# A nanobody against a Campylobacterales globin

The target is a globin domain-containing protein from Campylobacterales.

Target sequence: MNEETKAIIKSTAPIIKEHGEAITTAMYKRMFEKYPEAKELFKNAEPDQYKKLANMVYAYAANIDNLDALQSGIDKVAHIHVNVNILPEHYPWVGESLIGAIKEVLGEAATPEILNAWEEAYDFLAKVFIAREEEIYAEQ

Starting nanobody, numbered sequentially rather than by an antibody scheme: QLQLQESGPGLVKPSETLSLTCTVSGGSIESVFYYWGWIRQPPGKGLEWIGHIHLNRPPNYNPSLENRVTISVDTSKNQFSLKLSSVTAADTAVYYCARGRIEPGGGSALTVRGQGTLVTVSS

Computed backbone of the complex, before any changes:
């Protein structure tokens, strides 16, 4: 991921996090309407699980230069994902819903440049989780 | 700005292997958001889905072709490829590489395509 994209992520992460509850609410509404199968993956989730997922994506994106520091959290989440049968095809469901929610909530402030940067950051992060989850699946 | 460019021989002899490469520019083949695949159109017939691949996971193939088809990815070149073995005249078609976005219900629509390349199977 290039330095321009990282700079956009770092500069926009605070305002996206500031609107985090609105974005999170819009994200889950969009995801469950477009991908009803996703509801099954969250059927046993704790009351605040929806906020935890979105906030974790924001935190990891904001620290994209230093993901080594977040490795224990990545490992915990990857194990949870394997336990609930998360697969690589599920990641674009979340990614598309998140980017759409950012666009919806921020309106004109979410320029195409900003939206593309966050899609690229999500894509990078998703690949990190997919790789770890594939290792865990192979150990089963 | 996404561009898909097919390359490979336009003439293949019967019983040999048809081999095509798709070069992707304006996007990454490693994106979690997209499937990459091949479709073909035999003369006078409709489009036939050959198969697709997501990331570097095992491909999904058309059951009618699965014994003869291999789709693979070369991430270092941002390319994916098609090999179709044991070809006959029935495999003469325009071949397209394509990209599809993940859609509800396991989305199989490969909706963004290259220009296509005619492959003729002939002695």
């Amino acid at each position: 991921m290039n330095e321009e994209t990282k700079a956009i992520i770092k500069s926009t992460a605070p305002i996206i996090k500031e609107h985090g509850e609105a974005i999170t609410t819009a994200m889950y509404k969009r995801m469950f309407e477009k991908y009803p199968e996703a509801k099954e993956l969250f059927k046993n989730a704790e009351p605040d699980q929806y906020k935890k997922l979105a906030n974790m994506v924001y935190a990891y994106a904001a620290n994209i230069d230093n993901l080594d520091a977040l490795q224990s959290g990545i490992d915990k989440v990857a194990h949870i994902h394997v336990n609930v049968n998360i697969l690589p095809e599920h990641y674009p469901w979340v990614g598309e819903s998140l980017i759409g929610a950012i666009k919806e909530v921020l309106g004109e402030a979410a320029t195409p440049e900003i939206l593309n940067a966050w899609e690229e950051a999500y894509d990078f992060l998703a690949k990190v989780f997919i790789a770890r989850e594939e290792e865990i699946y192979a150990e089963q | 700005q996404l561009q898909l460019q097919e390359s490979g021989p336009g003439l293949v002899k019967p019983s040999e292997t048809l081999s095509l490469t798709c070069t992707v520019s304006g996007g990454s083949i490693e994106s979690v958001f997209y499937y990459w695949g091949w479709i073909r159109q035999p003369p006078g017939k409709g489009l036939e889905w050959i198969g697709h691949i997501h990331l570097n996971r095992p491909p999904n193939y058309n059951p009618s072709l699965e014994n003869r088809v291999t789709i693979s990815v070369d991430t270092s070149k941002n390319q994916f490829s098609l090999k179709l073995s044991s070809v006959t005249a029935a495999d003469t078609a325009v071949y397209y590489c394509a990209r599809g976005r993940i859609e509800p219900g396991g989305g199989s629509a490969l909706t963004v395509r290259g220009q296509g390349t005619l492959v003729t199977v002939s002695s």

All structures and binding effects here are computed, not measured, and may be mistaken.

## CDR1 and the target's helices

Q: Would you expect S31T and F33Y in the binder to destabilise the complex?

A: Yes, it is likely destabilised severely. In the starting design, our first template, S31 grazes target D123, while F33 rests against target P92, G95, E119, Y122 and D123. Adding just a methyl and a hydroxyl leaves no reliable pose.

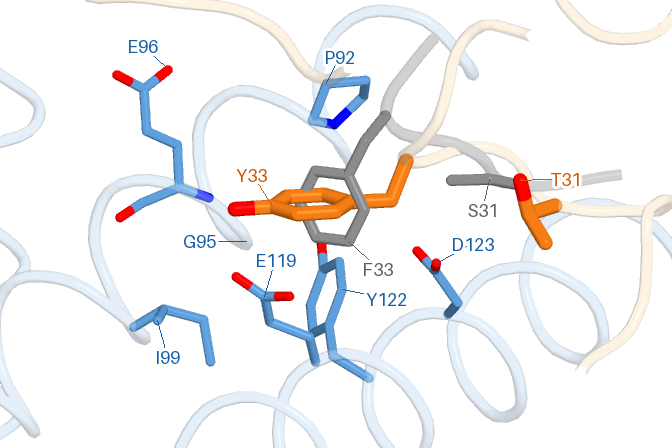
F33Y and S31T near target P92, Y122 and D123, with old side chains gray, new ones orange and target residues blue. In every panel, a dashed line is a polar contact in that particular model; the text follows the consensus of the predictions, so the two can differ.

Q: Is S31T, F33Y and R101K together a gain or a loss for binding?

A: A large predicted loss. Binder R101 forms a salt bridge with target E119. Lysine keeps the charge, but this design cannot be placed confidently either, so its own effect is hidden.

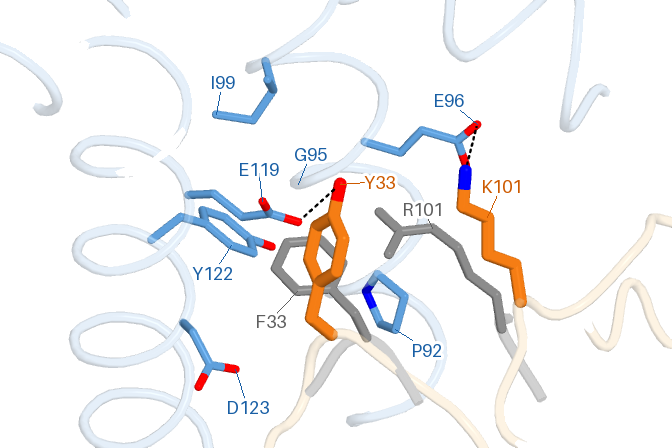
F33Y and R101K near target E96, E119 and Y122.

## CDR2 and CDR3

Q: Is binding better after H54Y and P104E, or not?

A: Better, the prediction says. Binder H54 touches only target P88, whereas tyrosine lies against P88, E89 and P92 and hydrogen-bonds to the P88 backbone. Binder R57 also gains contact with target E89. P104E gives up packing against target K34 and Y35 with no steady replacement.

Tyrosine's longer reach is a plausible explanation, though neither change is tested alone. Both enter the template.

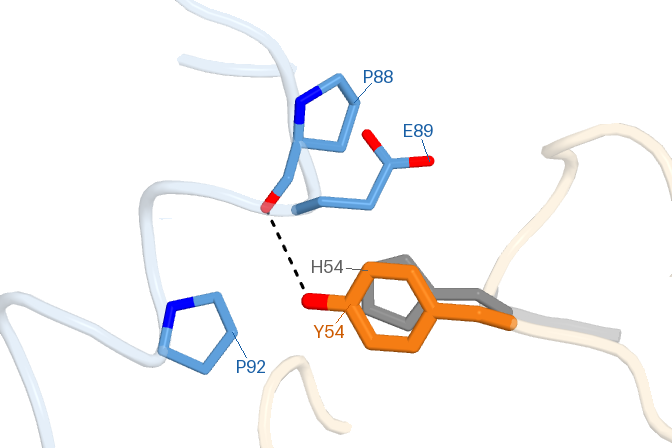
H54Y beside target P88, E89 and P92.

Q: Is binding increased, decreased or unchanged by Y54K and R101Y?

A: Predicted to be sharply decreased, with no dependable pose. The binder loses both its ring against target P88 and the arginine that now pairs with target E96 and E119. Either loss could be responsible.

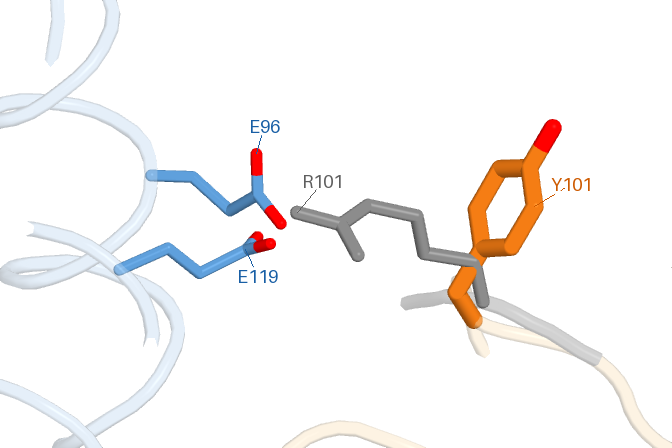
R101Y near target E96 and E119, overlaid on the template's pose.

Q: Would you expect S31G, Y54I and R101Y to destabilise the complex?

A: Yes, likely by a lot, and no clear binding mode emerges. The salt bridges to target E96 and E119 are again impossible, isoleucine has no hydroxyl for the target's P88 backbone, and glycine may loosen CDR1.

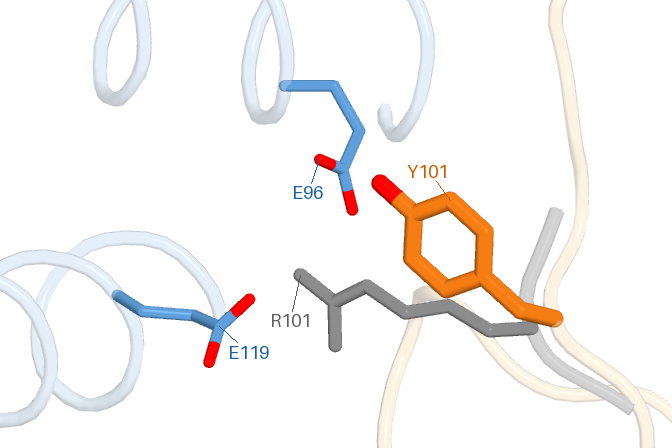
R101Y superimposed on the template's pose, beside target E96 and E119.

## Around target D123

Q: In your view, is the S31M, F33R and Y54R variant a gain or a loss?

A: Seemingly a heavy loss, as the modelled binder finds no settled position. Two aromatic rings that touch target P92 become flexible, charged arginines. Nearby target acids such as E89 and E96 apparently cannot make up for the lost packing.

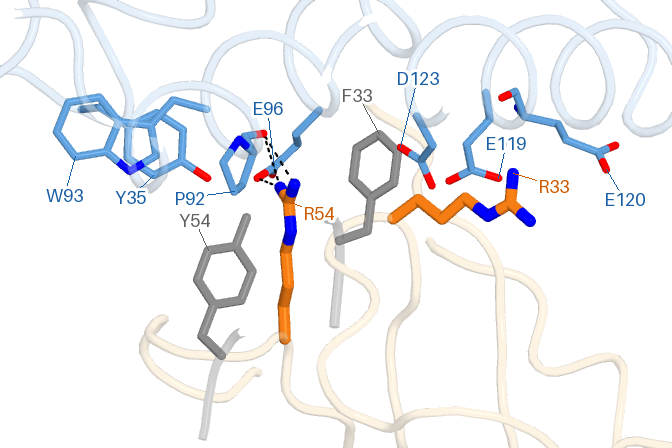
F33R and Y54R among target P92, W93, E96 and E119.

Q: Does binding improve after S31R, V32Y and R57V?

A: No, it is predicted to be much worse, without a trustworthy pose. Binder V32 nestles against target D123 and A126, its backbone hydrogen-bonded to D123, and two bulkier residues may crowd this spot. R57V also removes a salt bridge to target E89.

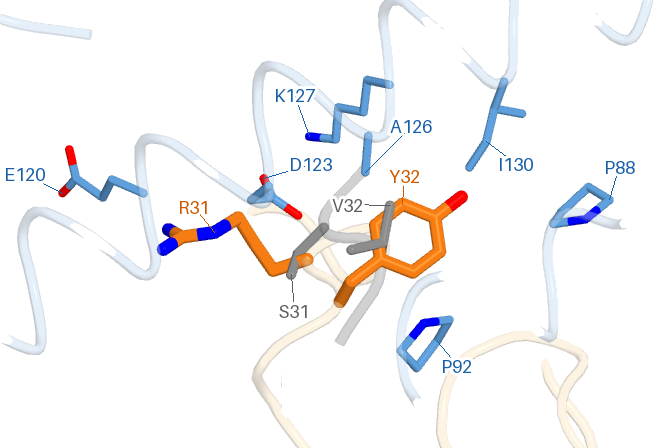
V32Y and S31R near target D123, A126 and K127.

Q: How would you classify binding after V32T, R101Y and I102L: increased, decreased or unchanged?

A: Greatly decreased in the prediction. Threonine brings polarity to the contact with target A126, tyrosine removes the charge facing target E96 and E119, and leucine reshapes the side chain touching target P92. The pose is uncertain, and these effects cannot be separated.

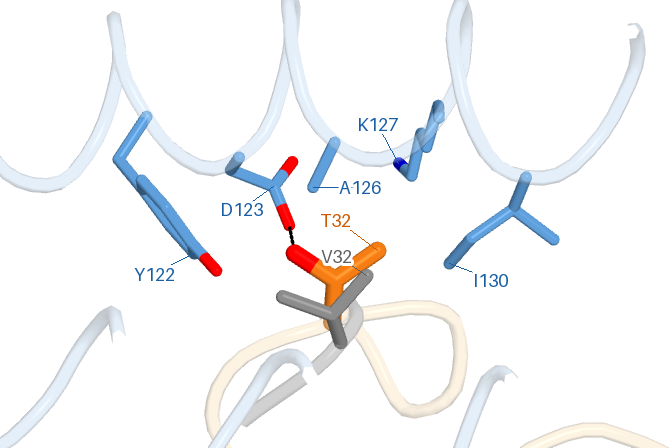
V32T beside target D123 and A126.

Q: Would you expect F33Y alone to destabilise the complex?

A: Yes, it is likely destabilised badly. One added hydroxyl is enough to leave no reliable pose. Binder F33 sits among target P92, G95, E96, E119, Y122 and D123, where a polar tip may lack room or a partner. This change could also account for the first two results.

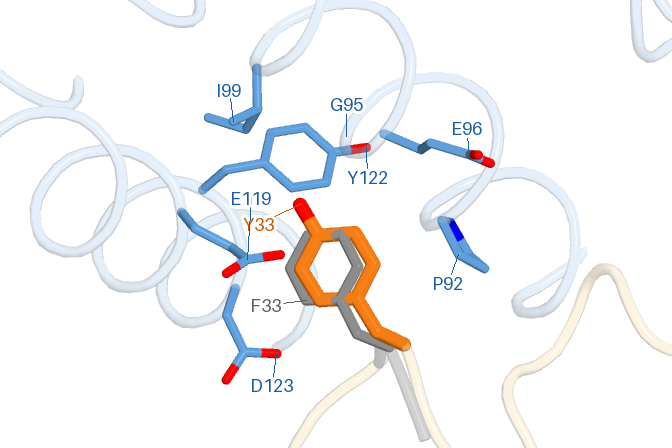
F33Y among target G95, I99, E119 and Y122.

Q: Would you call F33V with Y54E a gain or a loss?

A: A large computed loss, with no convincing placement. Valine probably cannot fill the ring's space by target G95 and Y122, while glutamate brings a negative charge toward target E89.

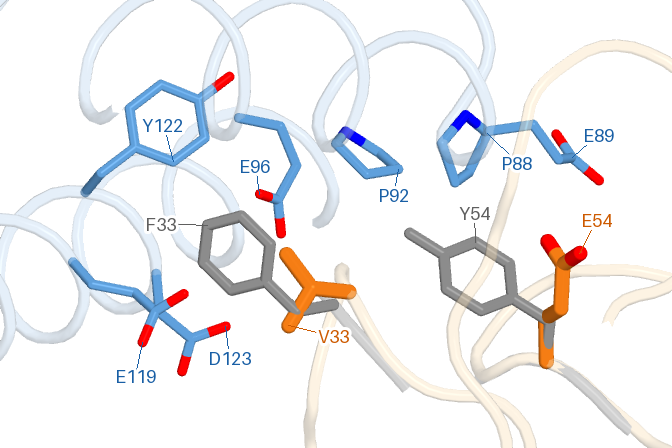
F33V and Y54E overlaid on the template's pose, near target P88, E89 and Y122.

Q: Is binding better after F33W, or not?

A: Better, yes, as modelled. Tryptophan keeps the contacts with target G95, E96, E119, Y122 and D123, lets go of P92, and adds a hydrogen bond to the E119 backbone. Its donor sits on the side of the ring system, which seems to suit this site where tyrosine's terminal hydroxyl does not. W33 joins the template.

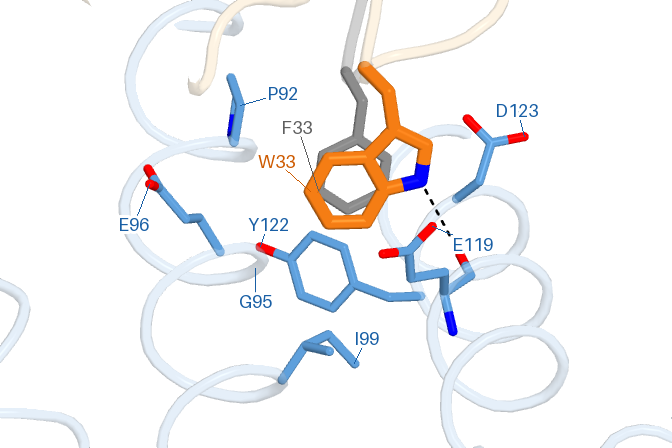
F33W among target G95, E96, E119 and Y122.

Q: Does W33N leave binding increased, decreased or unchanged?

A: Steeply decreased, by prediction, and the pose becomes unreliable. Asparagine can donate hydrogen bonds too, but it is probably too short and polar to replace a broad ring between target G95 and Y122.

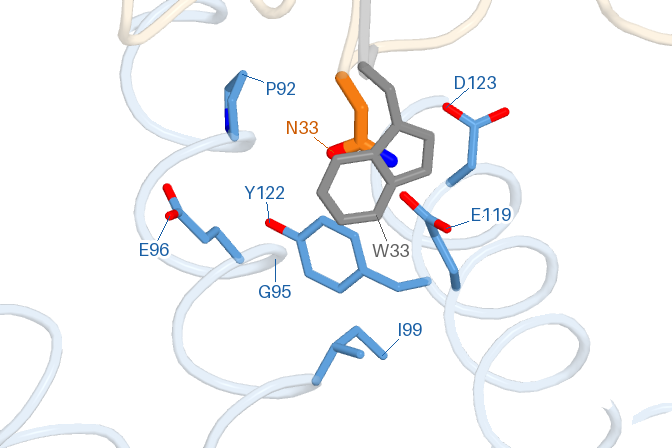
W33N near target G95, E119 and Y122.

Q: Should we expect V32Y to destabilise the complex?

A: Yes, it is likely far less stable, with no well-defined pose. Compact valine fits against target D123 and A126. A large ring may push the loop away, disrupting its backbone hydrogen bond to D123.

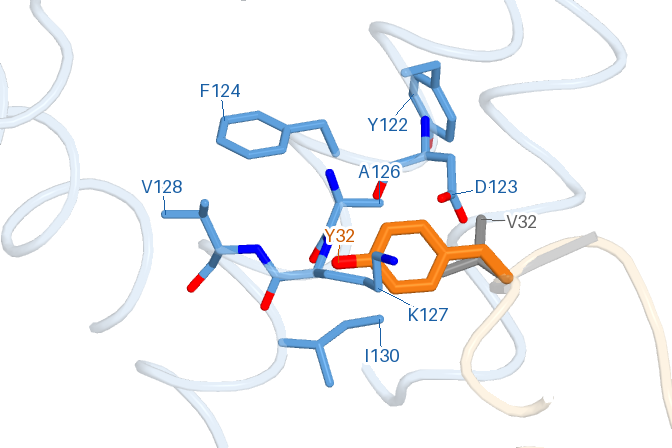
V32Y laid onto the template's pose, by target D123, A126 and I130.

## The centre and its flanks

Q: Do W33F, N56D and E103L add up to a gain or a loss?

A: A large predicted loss. Phenylalanine keeps tryptophan's packing partners but drops the hydrogen bond to target E119. Binder N56 only brushes target E134, and aspartate sets a like charge beside it. E103L trades a backbone hydrogen bond to target K34 and a charge conflict with target E96 for packing against target Y35, P92, W93 and E96.

Elsewhere, binder S31 gains a hydrogen bond to target D123, but binder V32 stops packing there, and binder Y54 no longer rests on target P88 and E89. Any benefit from leucine appears to be outweighed.

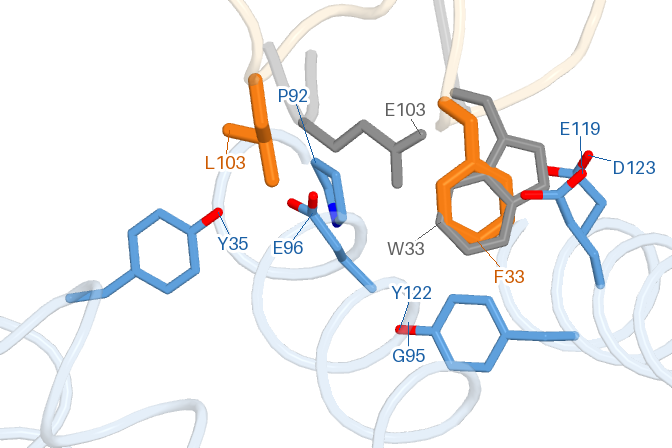
W33F and E103L near target Y35, P92, E96 and E119.

Q: Is binding any better with E30I, W33E and R57L?

A: No, it is expected to be far worse, and no firm pose is found. Glutamate replaces the central ring beside acidic target E96, E119 and D123, probably inviting repulsion. Leucine cannot form the salt bridge to target E89. Binder E30 only skims target D123 and K127, so its contacts explain little.

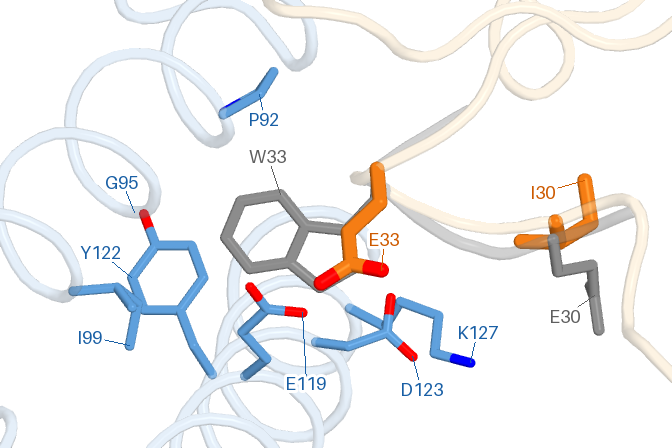
W33E and E30I overlaid on the template's pose, near target E119, D123 and K127.

Q: Would you class binding after V32H and R101V as increased, decreased or unchanged?

A: Strongly decreased in the model, which cannot place the binder with confidence. Histidine may crowd target D123 and A126, as suspected for tyrosine, and valine removes the salt bridge to target E119.

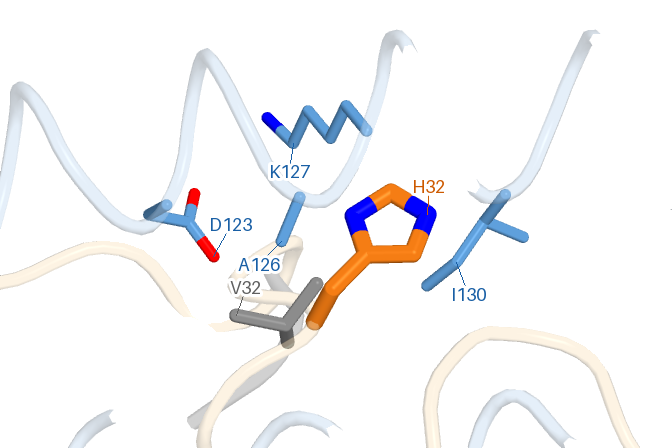
V32H beside target D123, A126 and K127.

Q: Would you expect E30D, E103Y and S108A to destabilise the complex?

A: No, the complex is likely stabilised. Binder E103 has a backbone hydrogen bond to target K34 but sits against the like-charged target E96. Tyrosine instead nestles against target Y35, P92 and W93, hydrogen-bonding to W93 and the E89 backbone. Binder D30 gains a backbone hydrogen bond to target K127, while position 108 makes no lasting contact before or after.

Relief of repulsion and added packing plausibly help, but no change is isolated. All three enter the template.

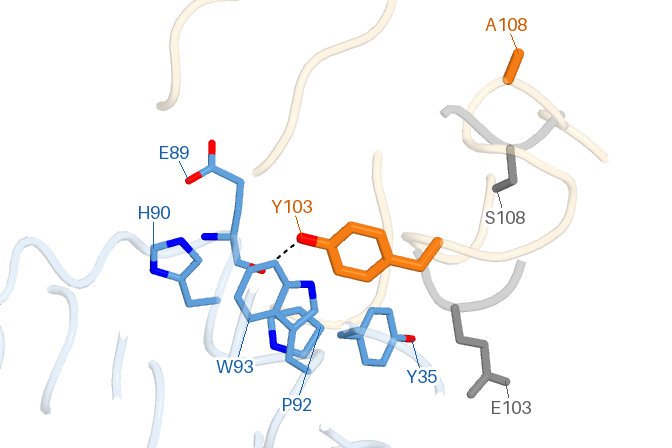
E103Y and S108A with target Y35, E89, P92 and W93, the previous binder overlaid on the new pose.

Q: Is Y103W a gain or a loss for binding, in your view?

A: Seemingly a loss, going by the prediction. Tyrosine's packing and its hydrogen bonds to target E89 and W93 disappear, and tryptophan merely grazes target K34 and E96. The larger ring lacks the hydroxyl and may not fit the same niche.

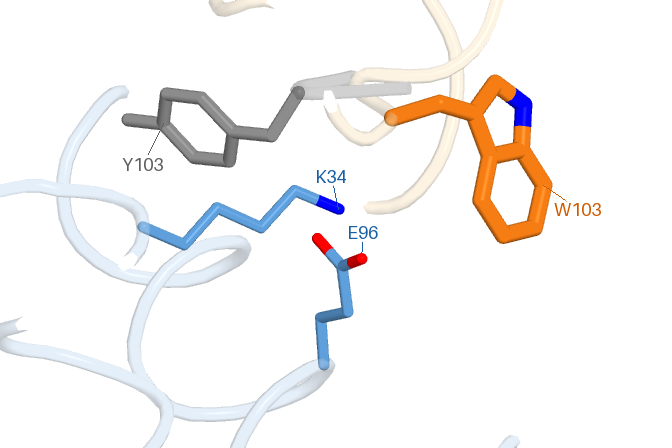
Y103W near target K34 and E96, the previous binder overlaid on the new pose.

## The whole interface

The best design carries E30D, F33W, H54Y, E103Y, P104E and S108A. It is predicted to bind far better than the start, with a confidently modelled interface.

Final sequence: QLQLQESGPGLVKPSETLSLTCTVSGGSIDSVWYYWGWIRQPPGKGLEWIGHIYLNRPPNYNPSLENRVTISVDTSKNQFSLKLSSVTAADTAVYYCARGRIYEGGGAALTVRGQGTLVTVSS

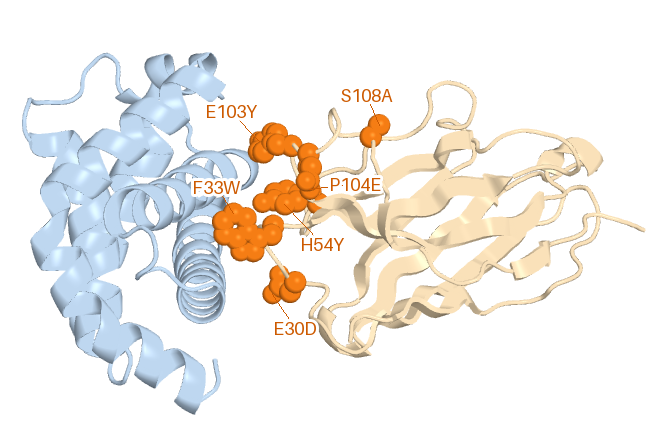
The final complex, with the target pale blue, the binder pale orange and side chains that differ from the start as orange spheres.

The predictions favor a binder built around tryptophan at 33, packed between target G95 and Y122 and hydrogen-bonded to the target's E119 backbone. Phenylalanine serves less well, while tyrosine and asparagine fare very poorly. Beside it, they favor compact valine at 32, against target D123 and A126.

The favored design also has two tyrosines: binder Y103 against target Y35, P92 and W93, and binder Y54 against target P88 and E89, although its earlier hydrogen bond is absent from the final model. Binder I102 covers target P92, and binder D30 makes a backbone hydrogen bond to target K127. Arginines at 57 and 101 pair with target E89 and E119 and look worth keeping, though neither is ever changed alone.

The predictions argue against bulky rings at 32 and tryptophan at 103. Less directly, the combined changes suggest avoiding charged or aliphatic replacements for the rings at 33 and 54, and keeping acidic side chains away from target E96 and E134.